Designing a nanobody against ribosomal protein uS15

The target is uS15, a protein of the bacterial small ribosomal subunit. The site spans two helices and their adjoining loops.

Target sequence: MALTTEEKKQVLSEYGLHETDTGSPEAQVAMLTKRIVDLTEHLKMHKHDHHSRRGLLLLVGRRRRLLKYVQKVDIERYRSLIERLGLRR

Starting nanobody: QVQLQESGGGLVQAGGSLRLSCAASGSISSIAAMGWYRQAPGKQRELVAHSFIVGRTNYADSVKGRFTISRDNAKNTVYLQMNSLKPEDTAVYYCNARGIGRSGSDVDYWGQGTQVTVSS

Predicted complex (target, then binder):
């Protein structure tokens, strides 16, 4: 079942991501990474929580898009951000 | 703002063990890694170990095999298990949280430090 625009907004809001978030892309990626880690651990214990699984997928997608944005704007900011978060390599 | 609360330091005989704890509170969703640094009298502060929220860890060569860092993400707490302690490990141990500020800048947070003294 596909999520409507309003359902996506509601799920993202519940996991601490909001369309009006004013933090930098780096700060948003850090927040998303924390939420992704937390949801991943949660789903190990609650495998049938489909609401949280949908939330996890949305957070991962949002983080990927923000990382692509940072990479496009400034490759050195991107490299610094991945290093600080411990993402890849 | 992030606040770090350390515990677990003390006096121990060489060969002994200690376990340090550091709990973070406040704006913890901006934290990328937590860990431990130490500073002996007359020396510069040096990295001991750090743990990224994504699960990766790093250790100083001088403590590999003897110290283990672990993390409880639900409690935003990092632990340092220190085994086979040597007098050379005597130092003030500082909890560190590596953060990312709202502007995207690097922001580091520090605890007040806890003394670890290893007697021969």
């Amino acid at each position: 079942m596909a999520l409507t625009t309003e359902e996506k907004k509601q799920v993202l809001s519940e996991y601490g991501l909001h369309e009006t978030d004013t933090g930098s892309p780096e700060a948003q990626v850090a927040m998303l990474t924390k939420r992704i880690v937390d949801l991943t651990e949660h789903l190990k214990m609650h495998k049938h929580d489909h609401h949280s699984r949908r939330g996890l997928l949305l957070l991962v997608g949002r983080r990927r898009r923000l990382l692509k944005y940072v990479q496009k704007v400034d490759i050195e900011r991107y490299r610094s951000l991945i290093e600080r978060l411990g993402l890849r390599r | 703002q992030v606040q770090l609360q350390e515990s677990g330091g003390g006096l121990v005989q060489a060969g002994g063990s200690l376990r340090l704890s550091c709990a973070a509170s406040g704006s913890i969703s901006s934290i990328a890694a937590m860990g431990w640094y130490r500073q002996a009298p007359g020396k510069q502060r040096e990295l001991v170990a750090h743990s990224f929220i994504v699960g990766r860890t790093n250790y100083a060569d001088s403590v590999k095999g003897r110290f283990t860092i672990s993390r409880d993400n639900a409690k935003n707490t990092v632990y340092l298990q220190m085994n086979s302690l040597k007098p050379e490990d005597t130092a003030v141990y500082y909890c560190n949280a590596r953060g990312i500020g709202r502007s995207g800048s690097d922001v580091d947070y520090w605890g007040q430090g806890t003394q670890v003294t290893v007697s021969s």

One side of the target site runs from Thr22 to Asp38, the other from Leu81 to Arg89. Numbering is sequential along each chain, not an antibody scheme. Every change is in the binder, and the residues it touches are the target's. Each mutant is compared with the template, the best design so far. All structures and outcomes are computed, and none has been measured.

Mutant 1 has tyrosine in place of Phe52, threonine in place of Ile53 and lysine in place of Ile100. In CDR2, Phe52 rests on target Arg84, Leu85 and Gly86, and Ile53 on Thr33 and Lys34. In CDR3, Ile100 covers Glu26, Ala30 and Leu85. The predicted effect is much weaker binding. No reliable pose emerges, perhaps because three hydrophobic contacts turn more polar at once.

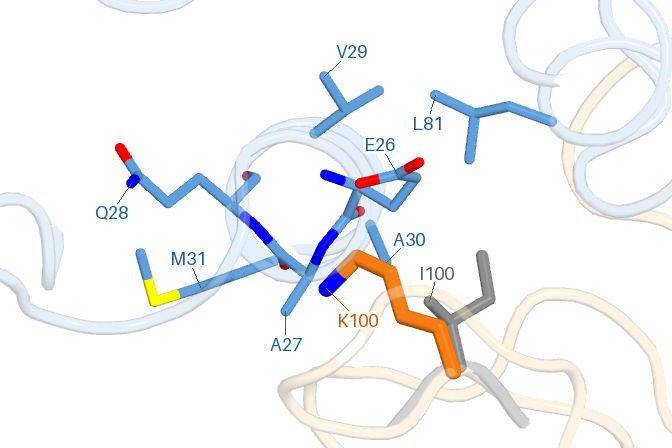
Lysine in place of Ile100, overlaid on the template's pose near Glu26 and Ala30, with the old side chain gray, the new one orange and target residues blue. Each close-up shows one of several predicted models, with close polar atoms joined by dashes; some don't hold up in repeat predictions, and the text doesn't count them.

Mutant 2 has valine in place of Ser30, a CDR1 residue that grazes target Ala30. With this change, contact with the target is expected to strengthen. Valine packs against Ala30 and Met31, plausibly burying nonpolar helix surface that serine leaves open. This becomes the template.

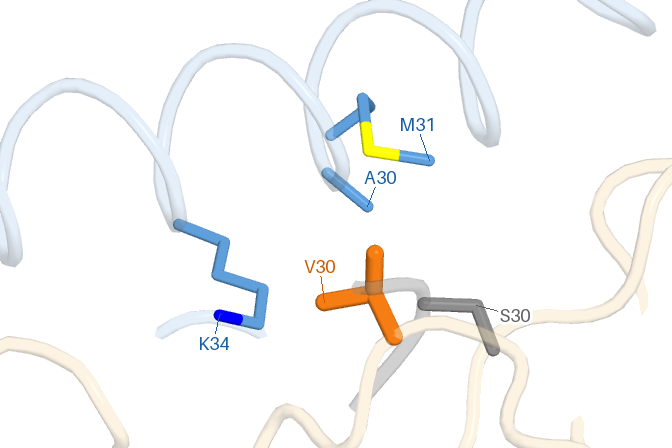
Valine in place of Ser30, beside target Ala30, Met31 and Lys34.

Mutant 3 has proline in place of Ile53, which lies against target Lys34. The complex is predicted to form far less readily. Proline touches Val37 instead, and binder Ala32 loses Leu85. The rigid ring may distort CDR2.

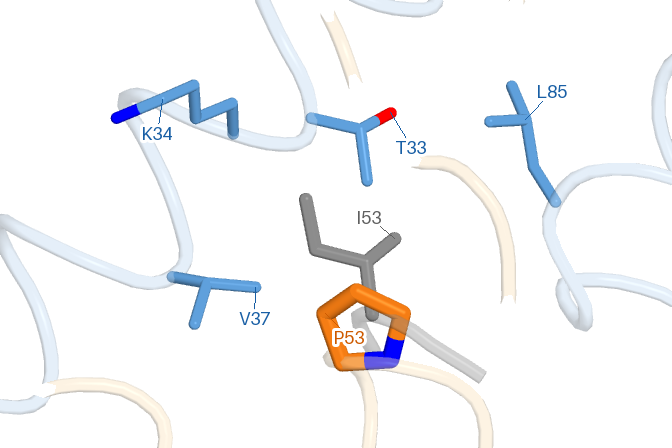
Proline in place of Ile53, near target Lys34 and Val37.

Mutant 4 has tyrosine in place of Gly104 and glutamine in place of both Ser105 and Asp106. In CDR3, the Gly104 backbone hydrogen-bonds to target Ser24 and Arg84, the Ser105 backbone bonds to Arg84, and Asp106 forms a salt bridge with it. This mutant is predicted to bind worse. Tyrosine packs on Ser24 and Glu26, but those polar links vanish, and binder Arg98 nears the like-charged Arg84. Any of these could contribute.

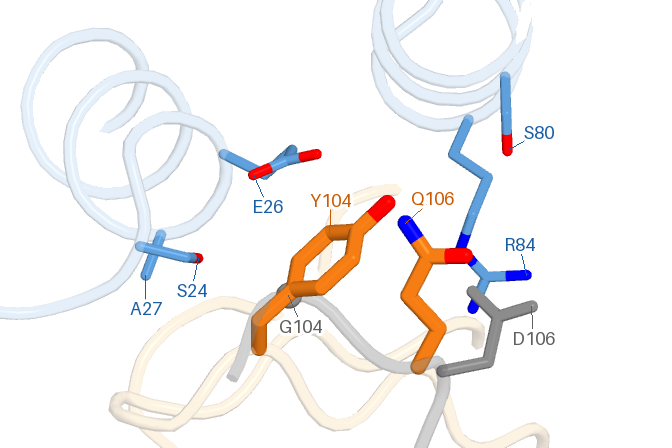
Tyrosine at 104 and glutamine at 106, with target Ser24, Glu26 and Arg84.

Mutant 5 has isoleucine in place of Phe52, the ring lying across target Arg84 to Gly86. The computed effect is that binding gets much weaker. The model finds no dependable pose, suggesting that hydrophobicity alone is insufficient here.

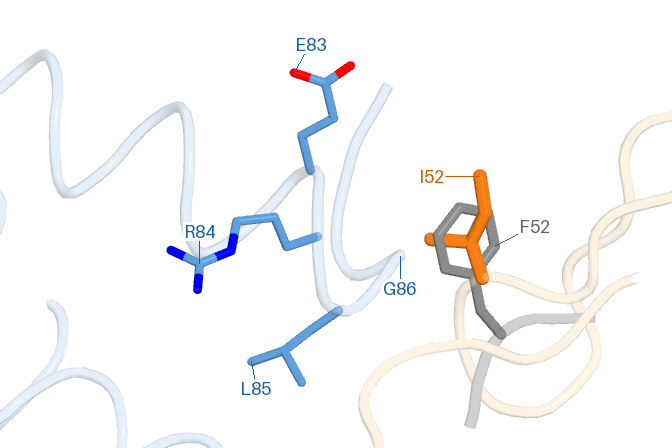
Isoleucine in place of Phe52, overlaid on the template's pose by target Glu83 to Gly86.

Mutant 6 has asparagine in place of Phe52, methionine in place of Val54 and glutamine in place of Gly104. The old residues touch, respectively, target Arg84 to Gly86, Gly86 alone, and Ser24 and Arg84. Contact is predicted to weaken sharply. No pose is trustworthy, and the three effects cannot be separated.

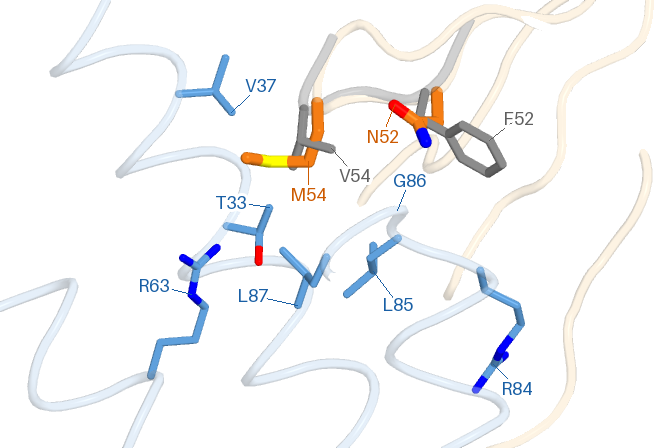
Asparagine at 52 and methionine at 54, near target Arg84 to Leu87.

Mutant 7 has valine in place of Phe52, again altering the contact with target Arg84 to Gly86. The complex is expected to form much less readily. The binder shifts, Val52 meets Val37, and binder Arg56 loses its hydrogen bond to the Arg88 backbone. Valine may be too short to hold the original position.

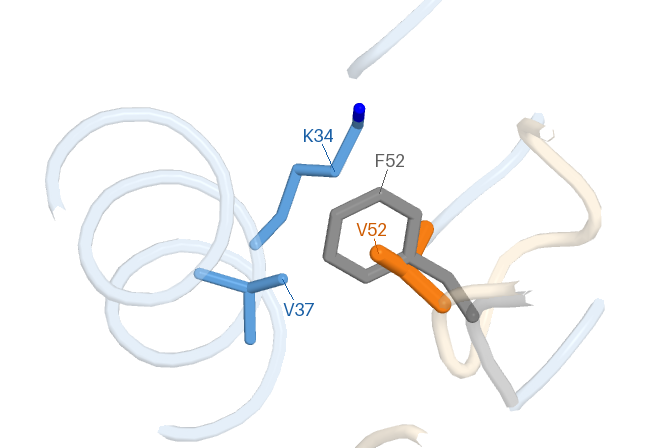
Valine in place of Phe52, with the old binder overlaid on the new pose near target Lys34 and Val37.

Mutant 8 has isoleucine in place of Val54, which sits on target Gly86. It is predicted to bind about equally. Isoleucine also reaches Leu87, while binder Arg56 trades its bond to Arg88 for packing. There seems to be room for one more carbon, but no benefit.

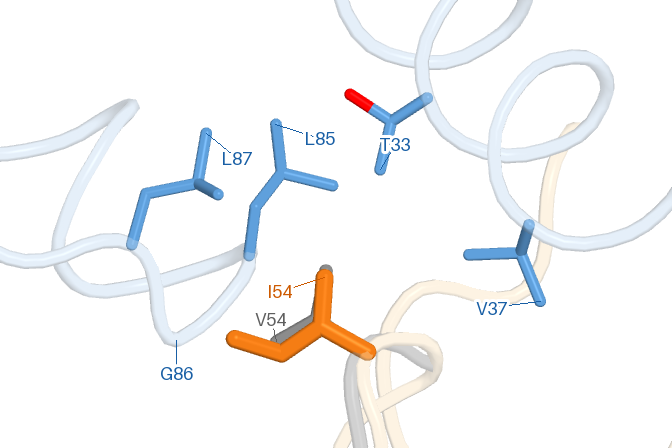
Isoleucine in place of Val54, beside target Gly86 and Leu87.

Mutant 9 has phenylalanine in place of Val54, at the same Gly86 contact. The expected effect is far weaker binding. No credible pose is found, so the ring may exceed the space available.

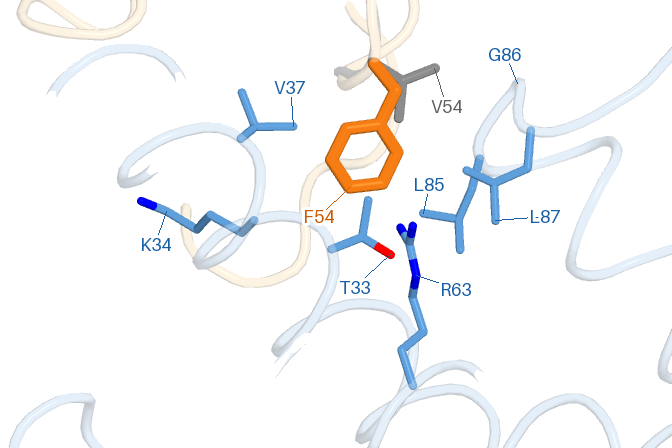
Phenylalanine in place of Val54, overlaid on the template's pose near target Val37, Gly86 and Leu87.

Mutant 10 has threonine in place of Ala33, lysine in place of Phe52 and threonine in place of Val54. Binder Ala33, in CDR1, has no stable contact, Phe52 covers target Arg84 to Gly86, and Val54 touches Gly86. Contact is predicted to strengthen. Lys52 still packs on Leu85 and Gly86, and adds a salt bridge to Glu83 and a hydrogen bond to its backbone. Thr54 bonds to the backbone of Leu85 and Gly86, while binder Thr33 only brushes Arg84. Helix ends expose backbone carbonyls, so donors plausibly suit this spot, though no single change can take the credit. All three enter the template.

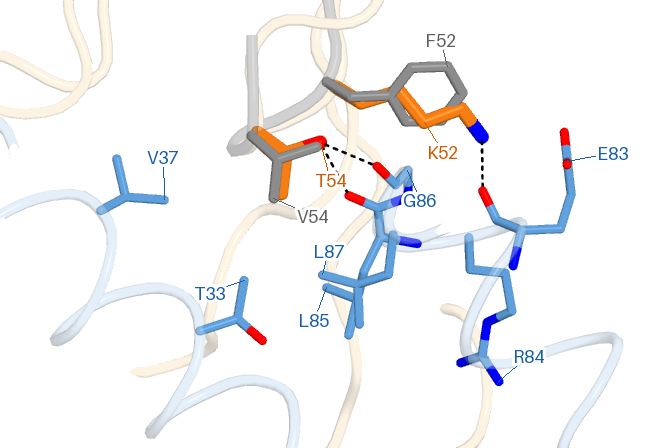
Lysine at 52 and threonine at 54, with target Glu83, Leu85 and Gly86.

Mutant 11 has valine in place of Arg56, leucine in place of Gly101 and isoleucine in place of Val107. Arg56, in CDR2, touches target Gly86 and bonds to the Arg88 backbone. In CDR3, Gly101 skims Ser24 and Ala27, and Val107 has no lasting contact. The complex is predicted to form about as readily. Val56 keeps only Gly86 and the others gain nothing, so the Arg88 bond looks dispensable.

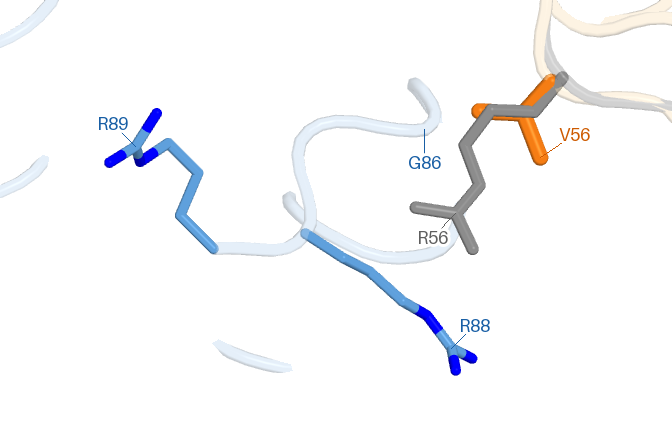
Valine in place of Arg56, near target Gly86, Arg88 and Arg89.

Mutant 12 has only leucine in place of Gly101, which lightly touches target Ser24 and Ala27. It is expected to bind about equally. Leucine touches them just as faintly and may point away from the target.

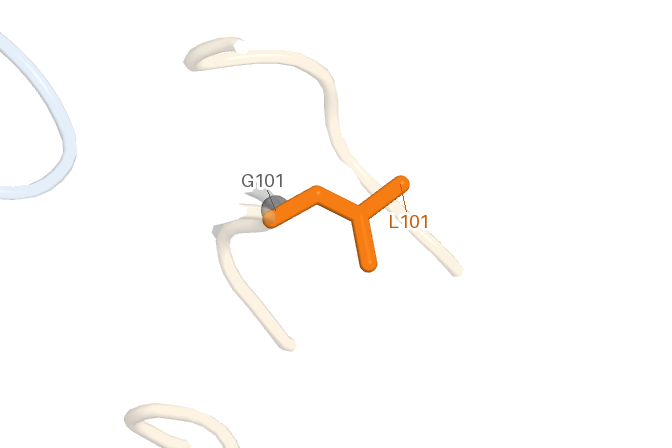
Leucine in place of Gly101, with no target residue close enough to draw.

Mutant 13 has leucine in place of both Ala32 and Gly101, and valine in place of Arg56. Ala32, in CDR1, grazes target Arg84 and Leu85, Gly101 skims Ser24 and Ala27, and Arg56 contacts Gly86 and Arg88. The predicted effect is neither stronger nor weaker binding. Leu32 packs on Arg84, but binder Ile100 loses Arg84 and Leu85, and the Arg88 bond goes. Gains and losses may cancel.

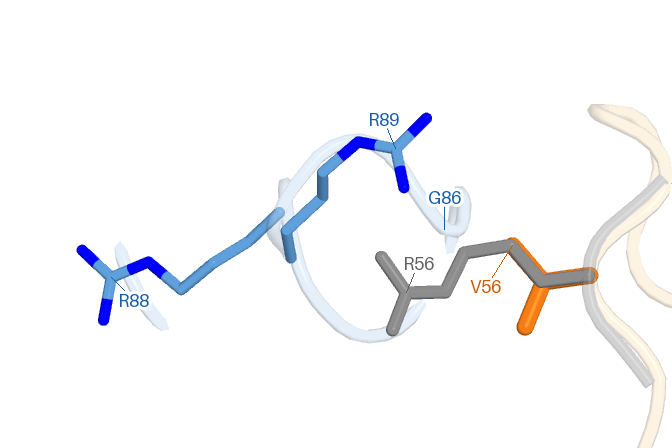
Valine in place of Arg56, with target Gly86, Arg88 and Arg89.

Mutant 14 has tyrosine in place of Ala32, at the edge of target Arg84 and Leu85. Contact is expected to weaken greatly. Tyrosine packs on both, while binder Lys52 loses Gly86 and Ile100 loses Leu85. Mutant 13 tolerates those same losses, so contacts alone do not explain this, though the ring may crowd the interface.

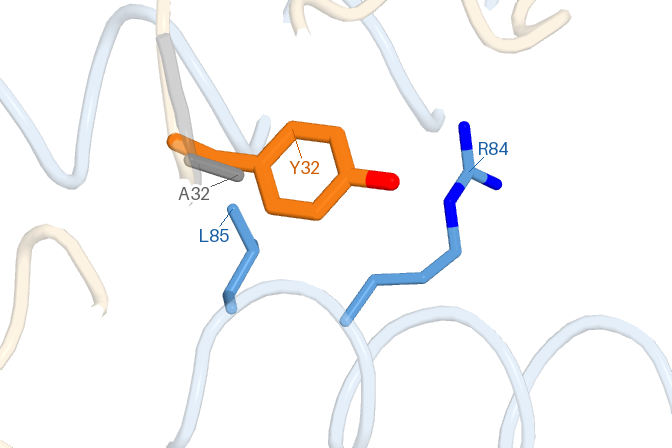
Tyrosine in place of Ala32, beside target Arg84 and Leu85.

Mutant 15 has leucine in place of both Ala32 and Gly101, and isoleucine in place of Val107. The first two lightly touch target Arg84 and Leu85, and Ser24 and Ala27, respectively, while Val107 stays clear. The modelled complex should form about as readily. Binder Ile100 again loses Arg84 and Leu85, and no new side chain makes firm contact, so the added bulk seems merely tolerated.

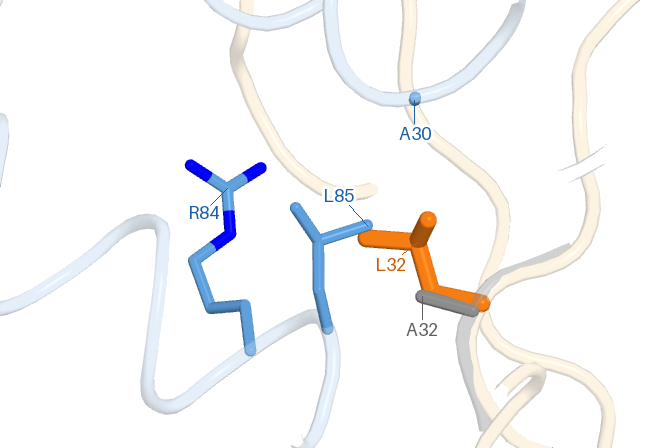
Leucine in place of Ala32, near target Ala30, Arg84 and Leu85.

Mutant 16 has threonine in place of Lys52, tryptophan in place of Arg56 and tyrosine in place of Gly104. The old residues bond to target Glu83, to Arg88, and to Ser24 and Arg84, respectively. This mutant is predicted to bind far worse. Thr52 bonds to the Leu85 backbone, tryptophan spreads over Gly86 to Arg89, and tyrosine meets Glu26 and Arg77. The extra packing apparently cannot replace the salt bridge and hydrogen bonds lost.

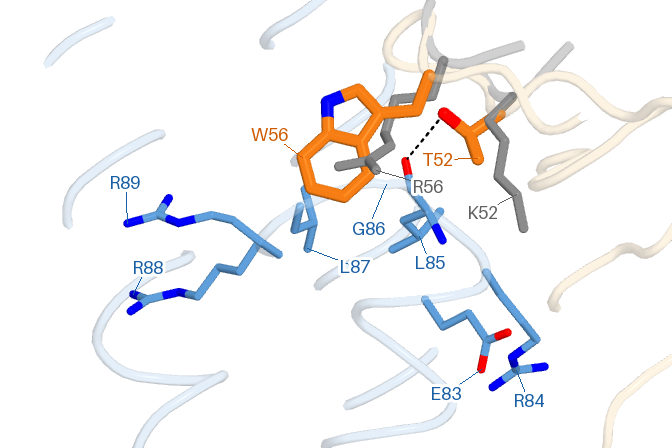
Threonine at 52 and tryptophan at 56, along target Glu83 to Arg89.

Mutant 17 has glutamate in place of Gly104, aspartate in place of Ser105 and leucine in place of Asp106. Gly104 bonds to target Ser24 and Arg84, Ser105 brushes Arg84, and Asp106 pairs with its charge. The computed effect is much weaker binding. The hydrogen bonds and salt bridge disappear, and Glu104 sits against target Glu26, where repulsion may add to the cost.

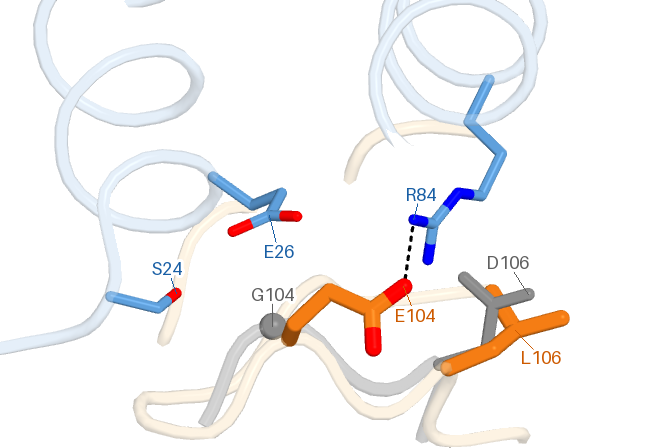
Glutamate at 104 and leucine at 106, with target Ser24, Glu26 and Arg84.

Mutant 18 has aspartate in place of Lys52 and tyrosine in place of both Thr54 and Arg56. These bond to target Glu83, to Leu85 and Gly86, and to Arg88, respectively. Contact is expected to weaken drastically. No convincing pose remains. Aspartate could repel Glu83, and a ring at 54 may fit poorly, as in mutant 9.

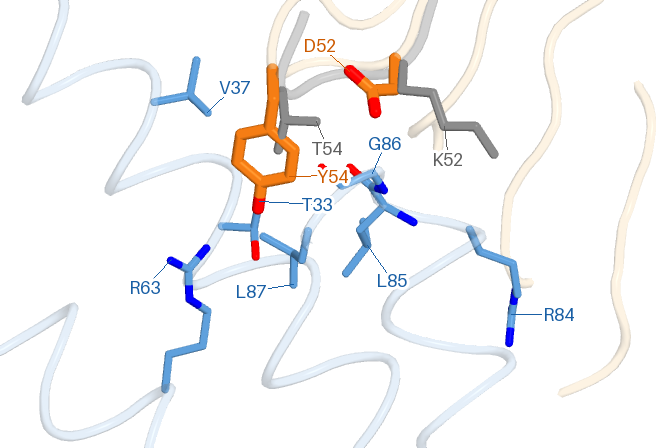
Aspartate at 52 and tyrosine at 54, overlaid on the template's pose near target Arg84 to Leu87.

Mutant 19 has methionine in place of Ile53, isoleucine in place of Gly101 and arginine in place of Ser105. Ile53 rests on target Lys34, Gly101 skims Ser24 and Ala27, and Ser105 grazes Arg84. The complex is predicted to form about as readily. Methionine extends to target Ala30 and Thr33, perhaps offsetting packing lost by binder Thr54 and Ile100. The other two remain peripheral.

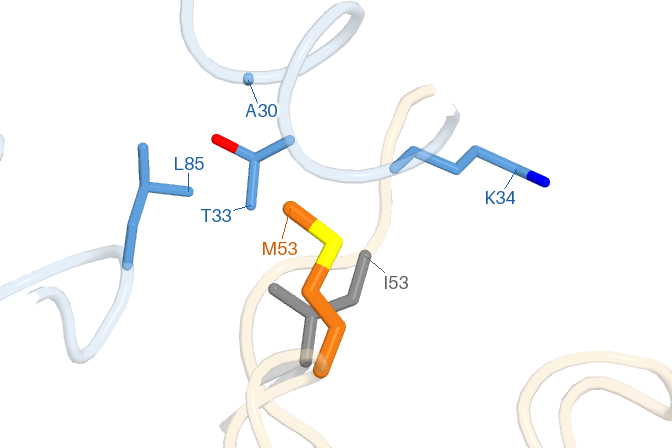
Methionine in place of Ile53, beside target Ala30, Thr33 and Lys34.

The best design is mutant 10, which carries Val30, Thr33, Lys52 and Thr54. Its interface is modelled with confidence, and it is predicted to bind far better than the starting nanobody.

Final sequence: QVQLQESGGGLVQAGGSLRLSCAASGSISVIATMGWYRQAPGKQRELVAHSKITGRTNYADSVKGRFTISRDNAKNTVYLQMNSLKPEDTAVYYCNARGIGRSGSDVDYWGQGTQVTVSS

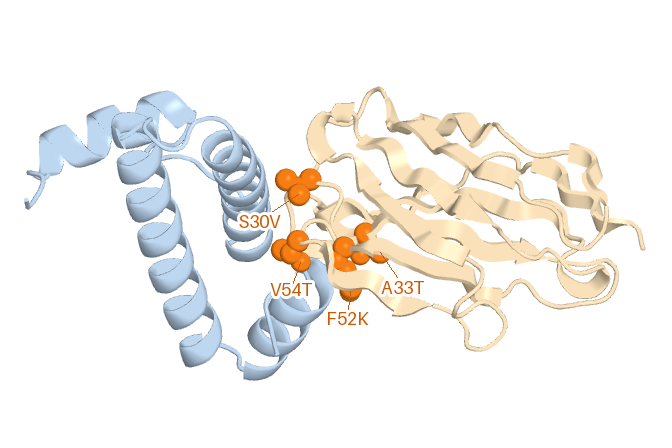
The final complex, with the target pale blue, the binder pale orange and side chains that differ from the start as orange spheres.

The predictions favor nonpolar side chains against the target helix bearing Ala30: valine at binder position 30, isoleucine or methionine at 53, and isoleucine at 100. At the end of the other helix, they favor lysine at 52 for target Glu83, together with a small hydrogen-bond donor at 54 for the Leu85 and Gly86 backbone. In CDR3, they favor keeping the backbone bonds of Arg102 and Gly104 to target Ser24 and the salt bridge from Asp106 to Arg84, although 104 and 106 are only changed alongside other positions. Binder positions 56, 101 and 107 appear permissive. The predictions argue against aromatic rings at 32 or 54, proline at 53, valine or isoleucine at 52, and probably acidic side chains facing target Glu26 or Glu83.